The target is a glycosyl transferase family 28 C-terminal domain-containing protein from an unclassified Alteromonas.

Target sequence: MNILVTVGTTPFDSLIKATDEQISNKKHAVICQIASGRYSPKNHSYFTHSETFQEFVAQADLVITHGGAATIFELLEQSKKIVVVPNLVRIDKHQLELAKYIEANNYGVVCENLNKLSEKVVECWASSYSAFERKPFFMQNEILNYFEIS

Starting minibinder sequence: MPRGRERASPSAIREARRLVRRFLREYGTEEARRIAEFLERLLDELPDAENVFLIIAFLERALR

This is the structural model for those sequences.
Amino acid sequence: MNILVTVGTTPFDSLIKATDEQISNKKHAVICQIASGRYSPKNHSYFTHSETFQEFVAQADLVITHGGAATIFELLEQSKKIVVVPNLVRIDKHQLELAKYIEANNYGVVCENLNKLSEKVVECWASSYSAFERKPFFMQNEILNYFEIS
Amino acid sequence: MPRGRERASPSAIREARRLVRRFLREYGTEEARRIAEFLERLLDELPDAENVFLIIAFLERALR
């Protein structure tokens, strides 16, 4: 598989380390977006930021992502298989709530325990998920209609 | 299309309102002010969990 790991704008060294330790570079082509993280993977390619980030997304068969709402919904809009890893160390309660929403709607897999990351990747790849329908009436149509912007 | 959804938690609503204020502060244009006012009204009137997460996602995209 082509696997993208992305942490968004905030370092998530424990996720990158779990990826490095548990996911084989002999079975998978892994690339990690690590932001300003201090842990650089030893077994996989990585970058901090990229203007071509969407090209890595396009090539990915599966994405391991932090619990950020923008990233999650962008990936779902592209029909990507996702493993969502909320960063519980930072006590981002809304991110855990979003992860539970993703799981309850069968949009992806949630990994709360990083010791199980490889198991969750296998589960994610082997499963089928509900399609995420774009909600334009709320984000786009509501704004456009209210302000009369086409 | 709306689904029957529970209300967003206070934590999620607080985060959405925080991001609205940051969005308005960072852009500061008349367009940003109108968008911020609309989003605050949506949070008051349609605080379904899915709607609030989509507002958070929109603002995170705008704030990078």
């Amino acid at each position: 598989m082509n696997i993208l790991v992305t942490v968004g704008t905030t370092p998530f060294d424990s996720l990158i380390k779990a990826t490095d330790e548990q996911i084989s570079n002999k079975k998978h082509a892994v690339i990690c977006q690590i932001a300003s993280g201090r842990y650089s993977p030893k077994n996989h390619s990585y970058f901090t930021h990229s203007e071509t980030f969407q090209e890595f997304v396009a090539q990915a068969d599966l994405v391991i992502t932090h619990g950020g709402a923008a990233t999650i919904f962008e990936l779902l809009e592209q029909s990507k298989k996702i493993v969502v890893v909320p960063n519980l160390v930072r006590i981002d309660k809304h991110q855990l709530e979003l992860a539970k929403y993703i799981e309850a709607n069968n949009y992806g897999v949630v990994c709360e325990n990083l010791n199980k990351l490889s198991e969750k990747v296998v589960e994610c790849w082997a499963s089928s998920y509900s399609a995420f329908e774009r909600k334009p009436f709320f984000m786009q149509n509501e704004i456009l209609n209210y302000f009369e912007i086409s | 299309m709306p689904r029957g959804r529970e209300r967003a938690s206070p934590s999620a609503i607080r985060e959405a309102r925080r991001l609205v204020r940051r969005f308005l502060r960072e852009y500061g244009t008349e367009e940003a002010r109108r968008i911020a006012e609309f989003l605050e009204r949506l949070l008051d009137e349609l605080p379904d969990a899915e709607n609030v997460f989509l507002i958070i996602a929109f603002l995170e995209r705008a704030l990078r």

All structures and binding changes described here were computed, and none was checked by measurement.

## Variant 1: E50K

In the binder's third helix, E50 hydrogen-bonded to the target's Y101 and packed against it. With E50K, predicted binding was much weaker. The lysine only grazed Y101, and binder L54 lost contact with target K135. Lysine cannot accept a hydrogen bond from a tyrosine hydroxyl as glutamate can, which probably contributed. The starting sequence remained the working design, the base for further edits until a variant beat it.

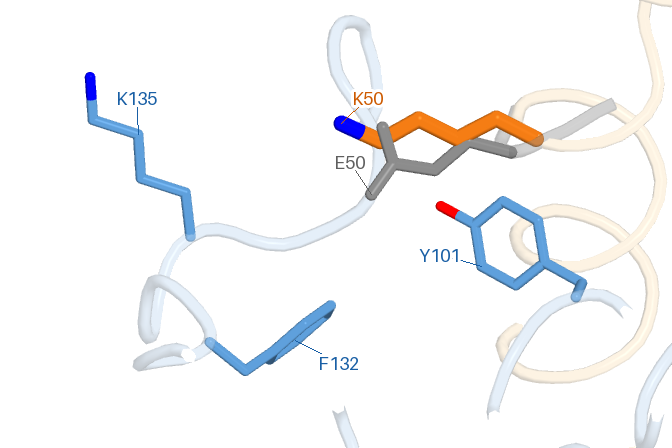
E50K near target Y101, F132 and K135, with the old side chain gray, the new one orange and target residues blue. In every panel, a dashed line is a polar contact in that particular model; some don't hold up in repeat predictions, and the text doesn't count them.

## Variant 2: S11A and F58I

Binder S11, in the first helix, brushed target K93, H94 and E97, while F58, in the third, packed against target I143. Together, S11A and F58I came out far behind in the prediction.

A11 still skimmed H94 and E97, and I58 met target F137, Q140 and I143. Binder T29, F38 and L39 gained contacts, but the E50 hydrogen bond to Y101 and the L54 contact with K135 disappeared. Those losses may have outweighed the gains, though neither edit could be singled out.

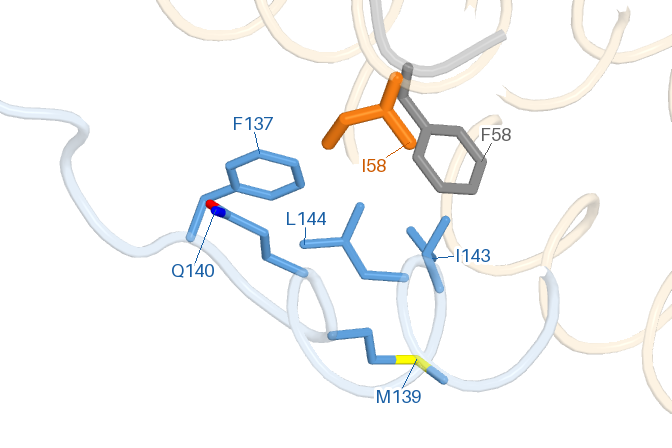
F58I with target F137, M139, Q140, I143 and L144.

## Variant 3: E15K and E60N

The binder's E15 rested on target H94, and its E60 hydrogen-bonded to the backbone of target A69 and A70. Combining E15K with E60N gave a far poorer predicted binder, with no reliable bound arrangement. The shorter, neutral asparagine may have failed to hold that backbone, but the charge reversal at position 15 could also have mattered.

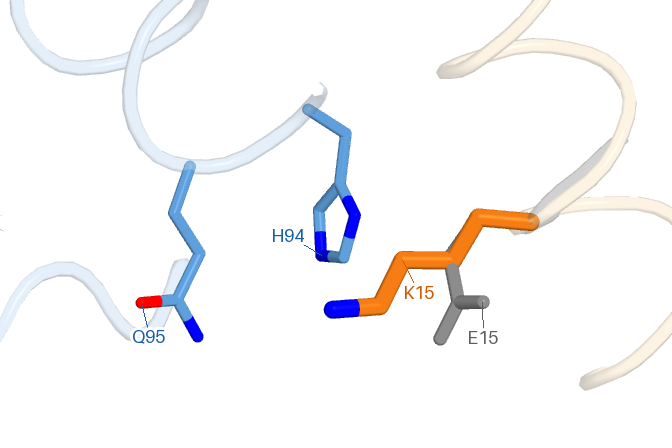
E15K near target H94 and Q95, with the variant overlaid on the earlier pose.

## Variant 4: M1Y

M1, at the binder's N-terminus, had no lasting contact with the target. M1Y left predicted binding about the same. The tyrosine found no steady partner either, so its ring apparently had nothing to contribute, and the edit was not kept.

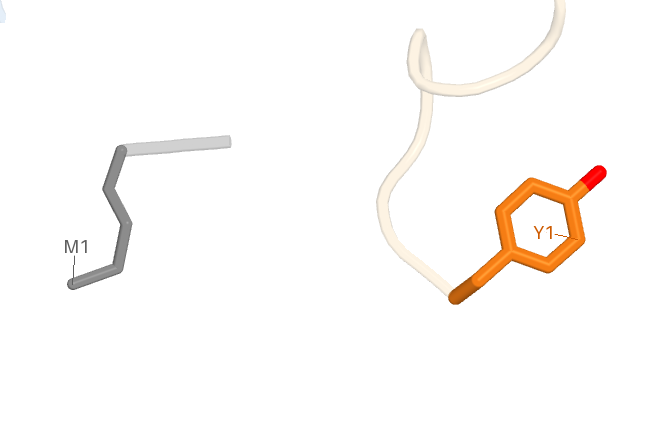
M1Y, with the old binder overlaid on the new pose and no target residue close enough to draw.

## Variant 5: E50K and R64H

E50K again replaced the binder glutamate that held target Y101, this time alongside R64H at the C-terminus, where the arginine had no consistent contact. The pair was predicted to impair binding severely, and the binder could not be placed with confidence. E50K had been costly alone, so it was the likelier cause, while the effect of R64H remained unknown.

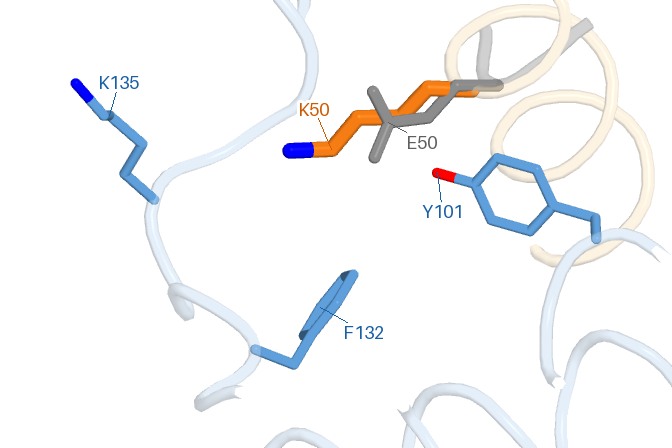
E50K beside target Y101, F132 and K135.

## Variant 6: R3L and E15L

R3, in the binder's opening loop, lay against target N105, and binder E15 lay against target H94. With R3L and E15L, the variant came out behind in the prediction. L3 touched both A104 and N105, and L15 still met H94, so the contacts did not explain the decline. One possibility is that two hydrophobic side chains were a poor match for these polar surroundings.

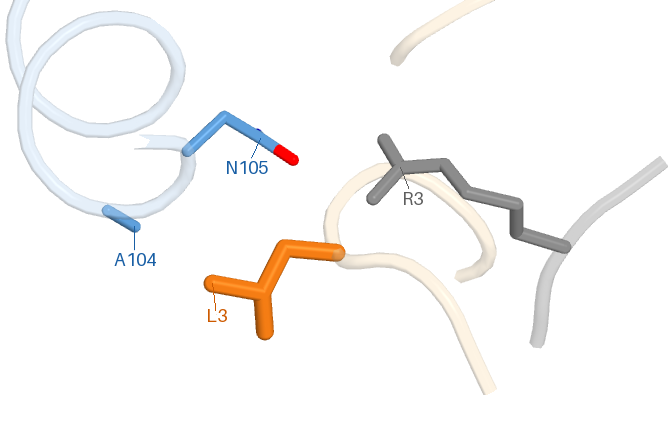
R3L near target A104 and N105, with the old binder overlaid on the new pose.

## Variant 7: F53Y

From the binder's third helix, F53 nestled among target F73, E97, L98 and Y101. Predicted binding was weaker with F53Y. The tyrosine kept F73, L98 and Y101 but lost E97. Its hydroxyl gained no hydrogen bond, which suggests that this largely hydrophobic site charged a price for burying a polar group.

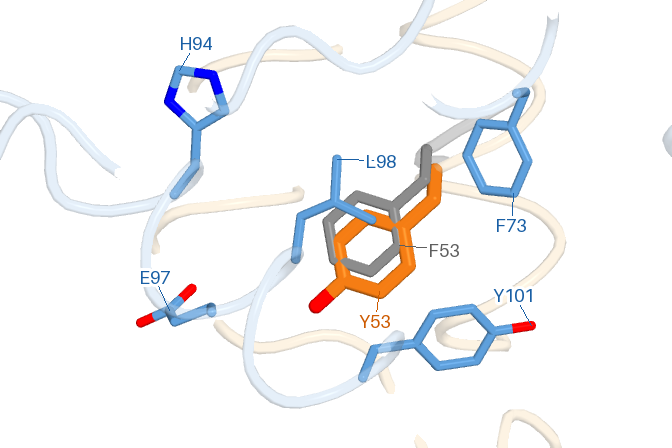
F53Y among target F73, H94, E97, L98 and Y101.

## Variant 8: E60K

E60K changed only the binder glutamate that bonded to the backbone of target A69 and A70. The variant fell far behind in the prediction, and no dependable pose emerged. Those alanines begin a helix, where exposed backbone NH groups and a partial positive charge typically welcome a carboxylate. Losing that pairing would fit both this result and the variant containing E60N.

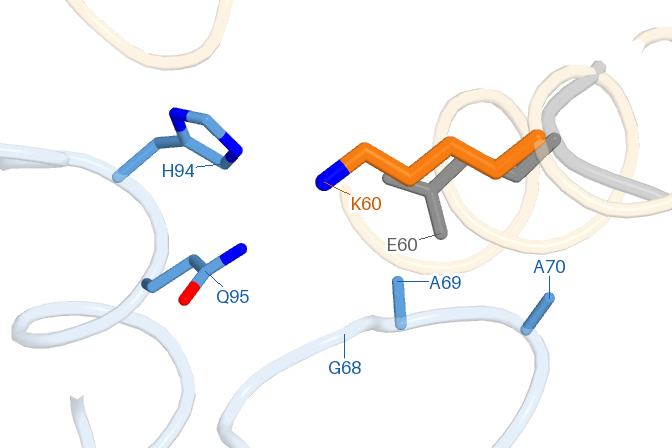
E60K near target G68, A69 and A70, with the variant overlaid on the earlier pose.

## Variant 9: F38L

F38, in the binder's second helix, made only glancing contact with target I143. F38L made no appreciable difference to predicted binding. The leucine settled against target F138 and M139, perhaps trading one modest hydrophobic contact for another. The working design kept its phenylalanine.

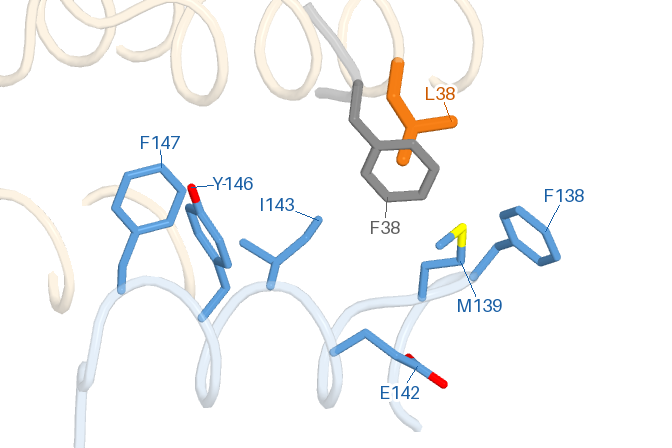
F38L with target F138, M139, I143 and F147.

## Variant 10: A12K and E50A

Binder A12 sat at the fringe of target H94 and E97, while binder E50 held target Y101. A12K and E50A together made a much poorer predicted binder.

The pose shifted. K12 formed a salt bridge with E97, A50 packed against target F73, F132 and R134, and the binder's opening loop made new hydrogen bonds. However, binder S9 lost its bond to E97, L54 left K135, and I56 left A69. Removing the glutamate may have loosened the original arrangement, although the bulky lysine could also have displaced it.

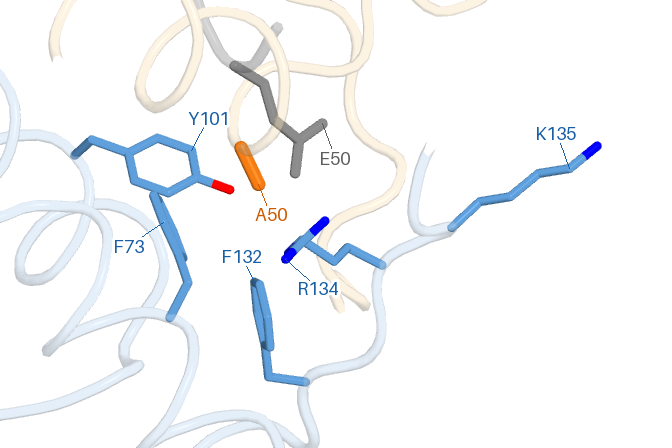
E50A with target F73, Y101, F132, R134 and K135.

## Variant 11: N51G

N51 belonged to the binder's third helix but had no stable contact with the target. N51G was predicted to impair binding. The glycine only brushed target F137, which hardly explained the result. Glycine tends to destabilize helices, so it may have loosened the one carrying most of the interface.

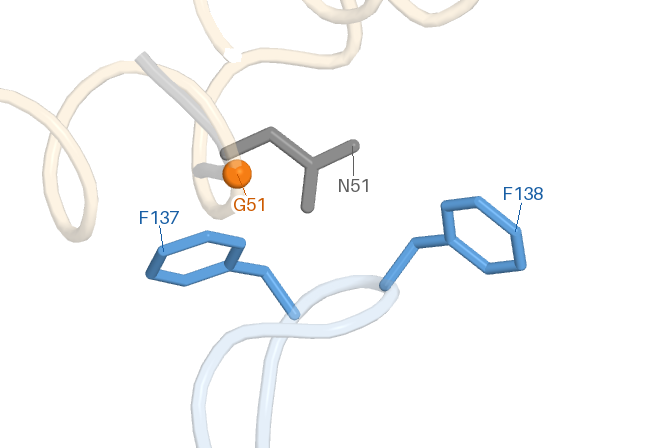
N51G near target F137 and F138.

## Variant 12: R34Q

In the binder's second helix, R34 did not engage the target in any sustained way. After R34Q, predicted binding was essentially unchanged. The glutamine also stayed free, suggesting that the charge here mattered little, and the edit was not carried forward.

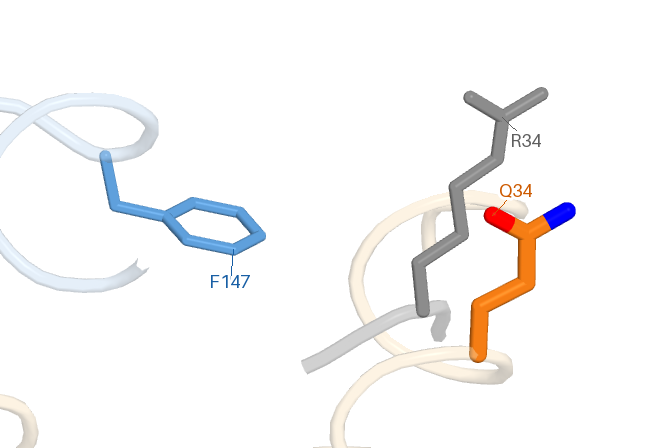
R34Q near target F147.

## Variant 13: A12D

A12D replaced the small binder side chain that just reached target H94 and E97. Predicted binding became much weaker. The aspartate hydrogen-bonded to H94, and binder F53 and I56 also gained contact with that histidine. But D12 pressed against the negatively charged E97, and repulsion between the carboxylates probably outweighed those gains.

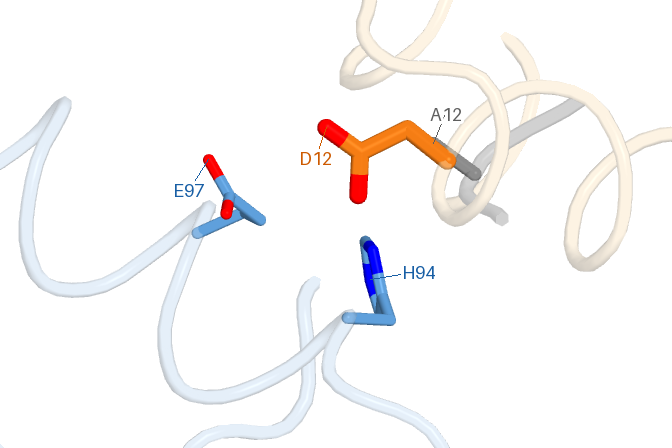
A12D beside target H94 and E97.

## Variant 14: E50D

Binder E50 both bonded to and packed against target Y101, and E50D shortened it by one carbon while preserving its charge. The result was a poorer predicted binder. D50 retained the hydrogen bond but lost the packing, and new contacts from binder F38 to M139 and A49 to Y101 did not compensate. Glutamate's length therefore seemed to matter as well as its carboxylate.

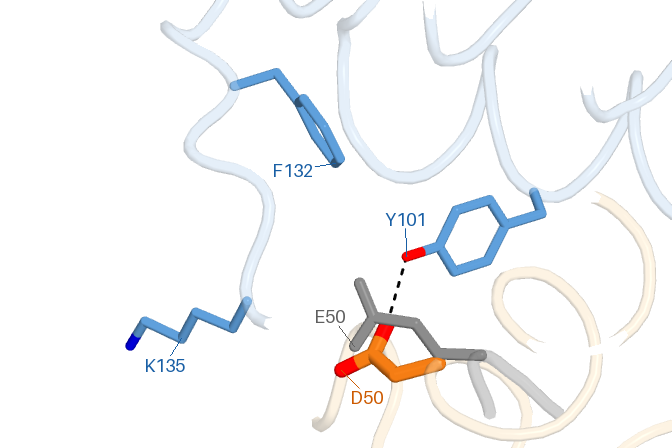
E50D with target Y101, F132 and K135.

## Variant 15: F58Y

F58Y added a hydroxyl to the binder ring that leaned on target I143. This variant came out behind in the prediction. The tyrosine packed against target L144 instead, and binder L54 lost K135. A polar tip probably fitted this hydrophobic patch less well, forcing the ring to reposition.

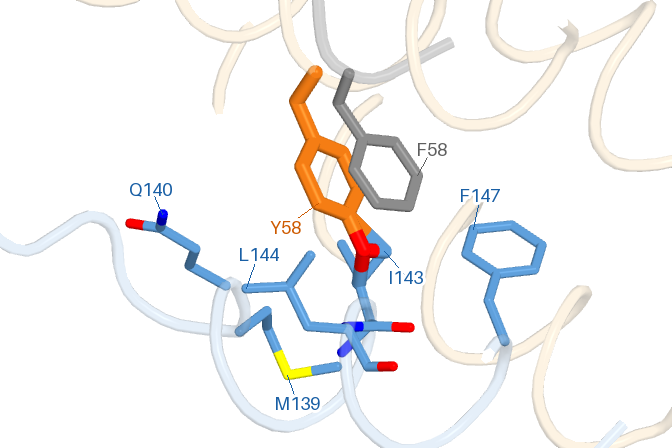
F58Y among target M139, Q140, I143, L144 and F147.

## Variant 16: A49L

A49, in the binder's third helix, made no regular contact with the target. With A49L, predicted binding was stronger, and this variant became the working design.

The leucine packed against target E97 and Y101. Binder F53 exchanged its Y101 contact for one with H94, while binder R3 and S9 gained backbone hydrogen bonds with N105 and E97, respectively. The larger side chain likely covered surface that alanine could not reach, while leaving the neighboring E50 bond intact.

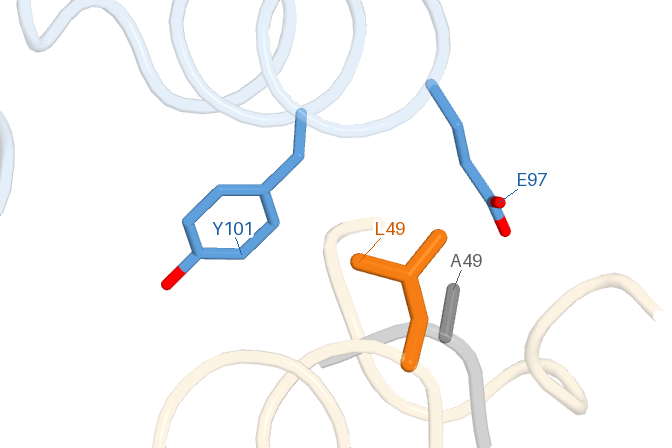
A49L beside target E97 and Y101.

## Variant 17: L42I

L42, in the binder's second helix, had no persistent partner on the target. Adding L42I to the new working design was predicted to impair binding, so it was dropped. I42 touched target F138 and binder L54 gained F137, leaving the decline unexplained by contacts. Isoleucine branches close to the backbone and may have disturbed the helix or the binder's own packing.

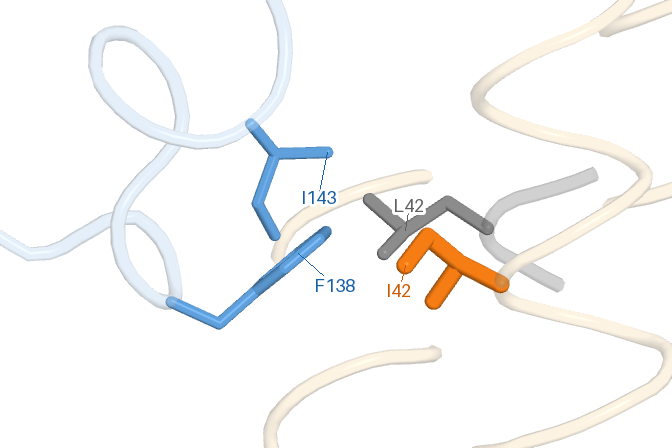
L42I near target F138 and I143.

## Variant 18: R3P

In the working design, binder R3 packed against target A104 and shared a backbone hydrogen bond with N105. The R3P variant came out roughly level in the prediction and was not kept. Proline rested on both residues without the hydrogen bond, suggesting that neither that bond nor the arginine's charge was essential.

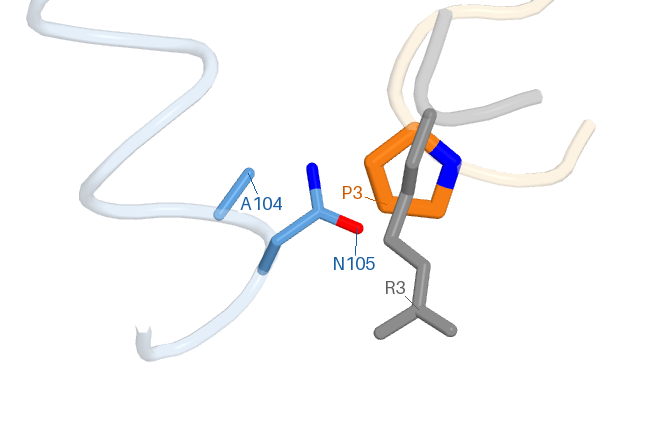
R3P with target A104 and N105.

## Variant 19: A12T and L54Y

Binder A12 lightly touched target H94 and E97, and binder L54 now packed against target F73 and F138. A12T and L54Y together gave a better predicted binder, and both were kept.

T12 packed against H94 and hydrogen-bonded to E97, offering a neutral donor where aspartate had brought a like charge. Y54 kept F73 and exchanged F138 for R134 and K135, whose long side chains can lie along an aromatic ring. Binder A57 gained A70 and R61 gained L144, while I56 and E60 lost packing against A69 and A70, respectively. Either edit, or both, could have produced the improvement.

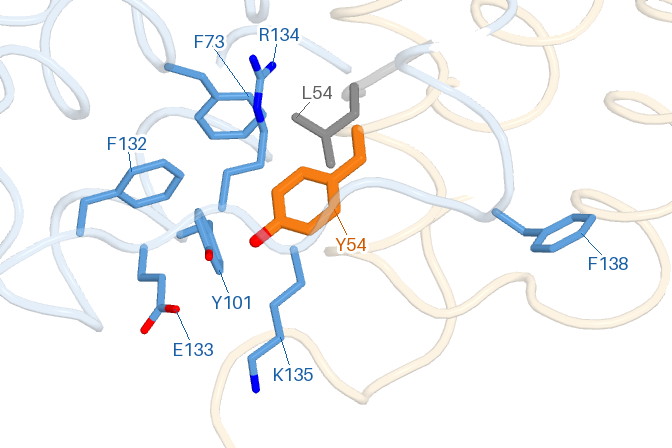
L54Y among target F73, Y101, R134, K135 and F138.

## What the predictions favored

The best design overall carried A12T, A49L and L54Y, and its predicted binding was much stronger than that of the start.

Final sequence: MPRGRERASPSTIREARRLVRRFLREYGTEEARRIAEFLERLLDELPDLENVFYIIAFLERALR

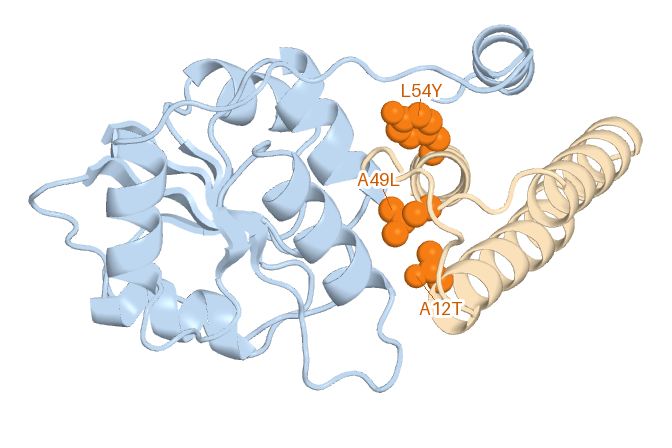
The final complex, with the target pale blue, the binder pale orange and the changed side chains as orange spheres.

The predictions favored an interface built on the binder's third helix, with glutamates at two positions: E50 against target Y101, and E60 at the backbone of target A69 and A70. Phenylalanine suited position 53, near target F73 and L98, and position 58, near target I143. Leucine at 49 added packing on target E97 and Y101. A small neutral donor at 12 and tyrosine at 54 were favored as a pair. In the final model, binder F23, Y27, I35, F38, L39 and L42 also covered hydrophobic surface around target F137, I143 and F147.

Binder positions 1, 3, 34 and 38 tolerated the single edits tried. The predictions argued against lysine at 50 or 60, a shorter acid at 50, a negative charge at 12 beside target E97, hydroxyls on the rings at 53 and 58, glycine at 51 and isoleucine at 42. Extra contacts alone did not ensure stronger predicted binding, especially when established ones were lost.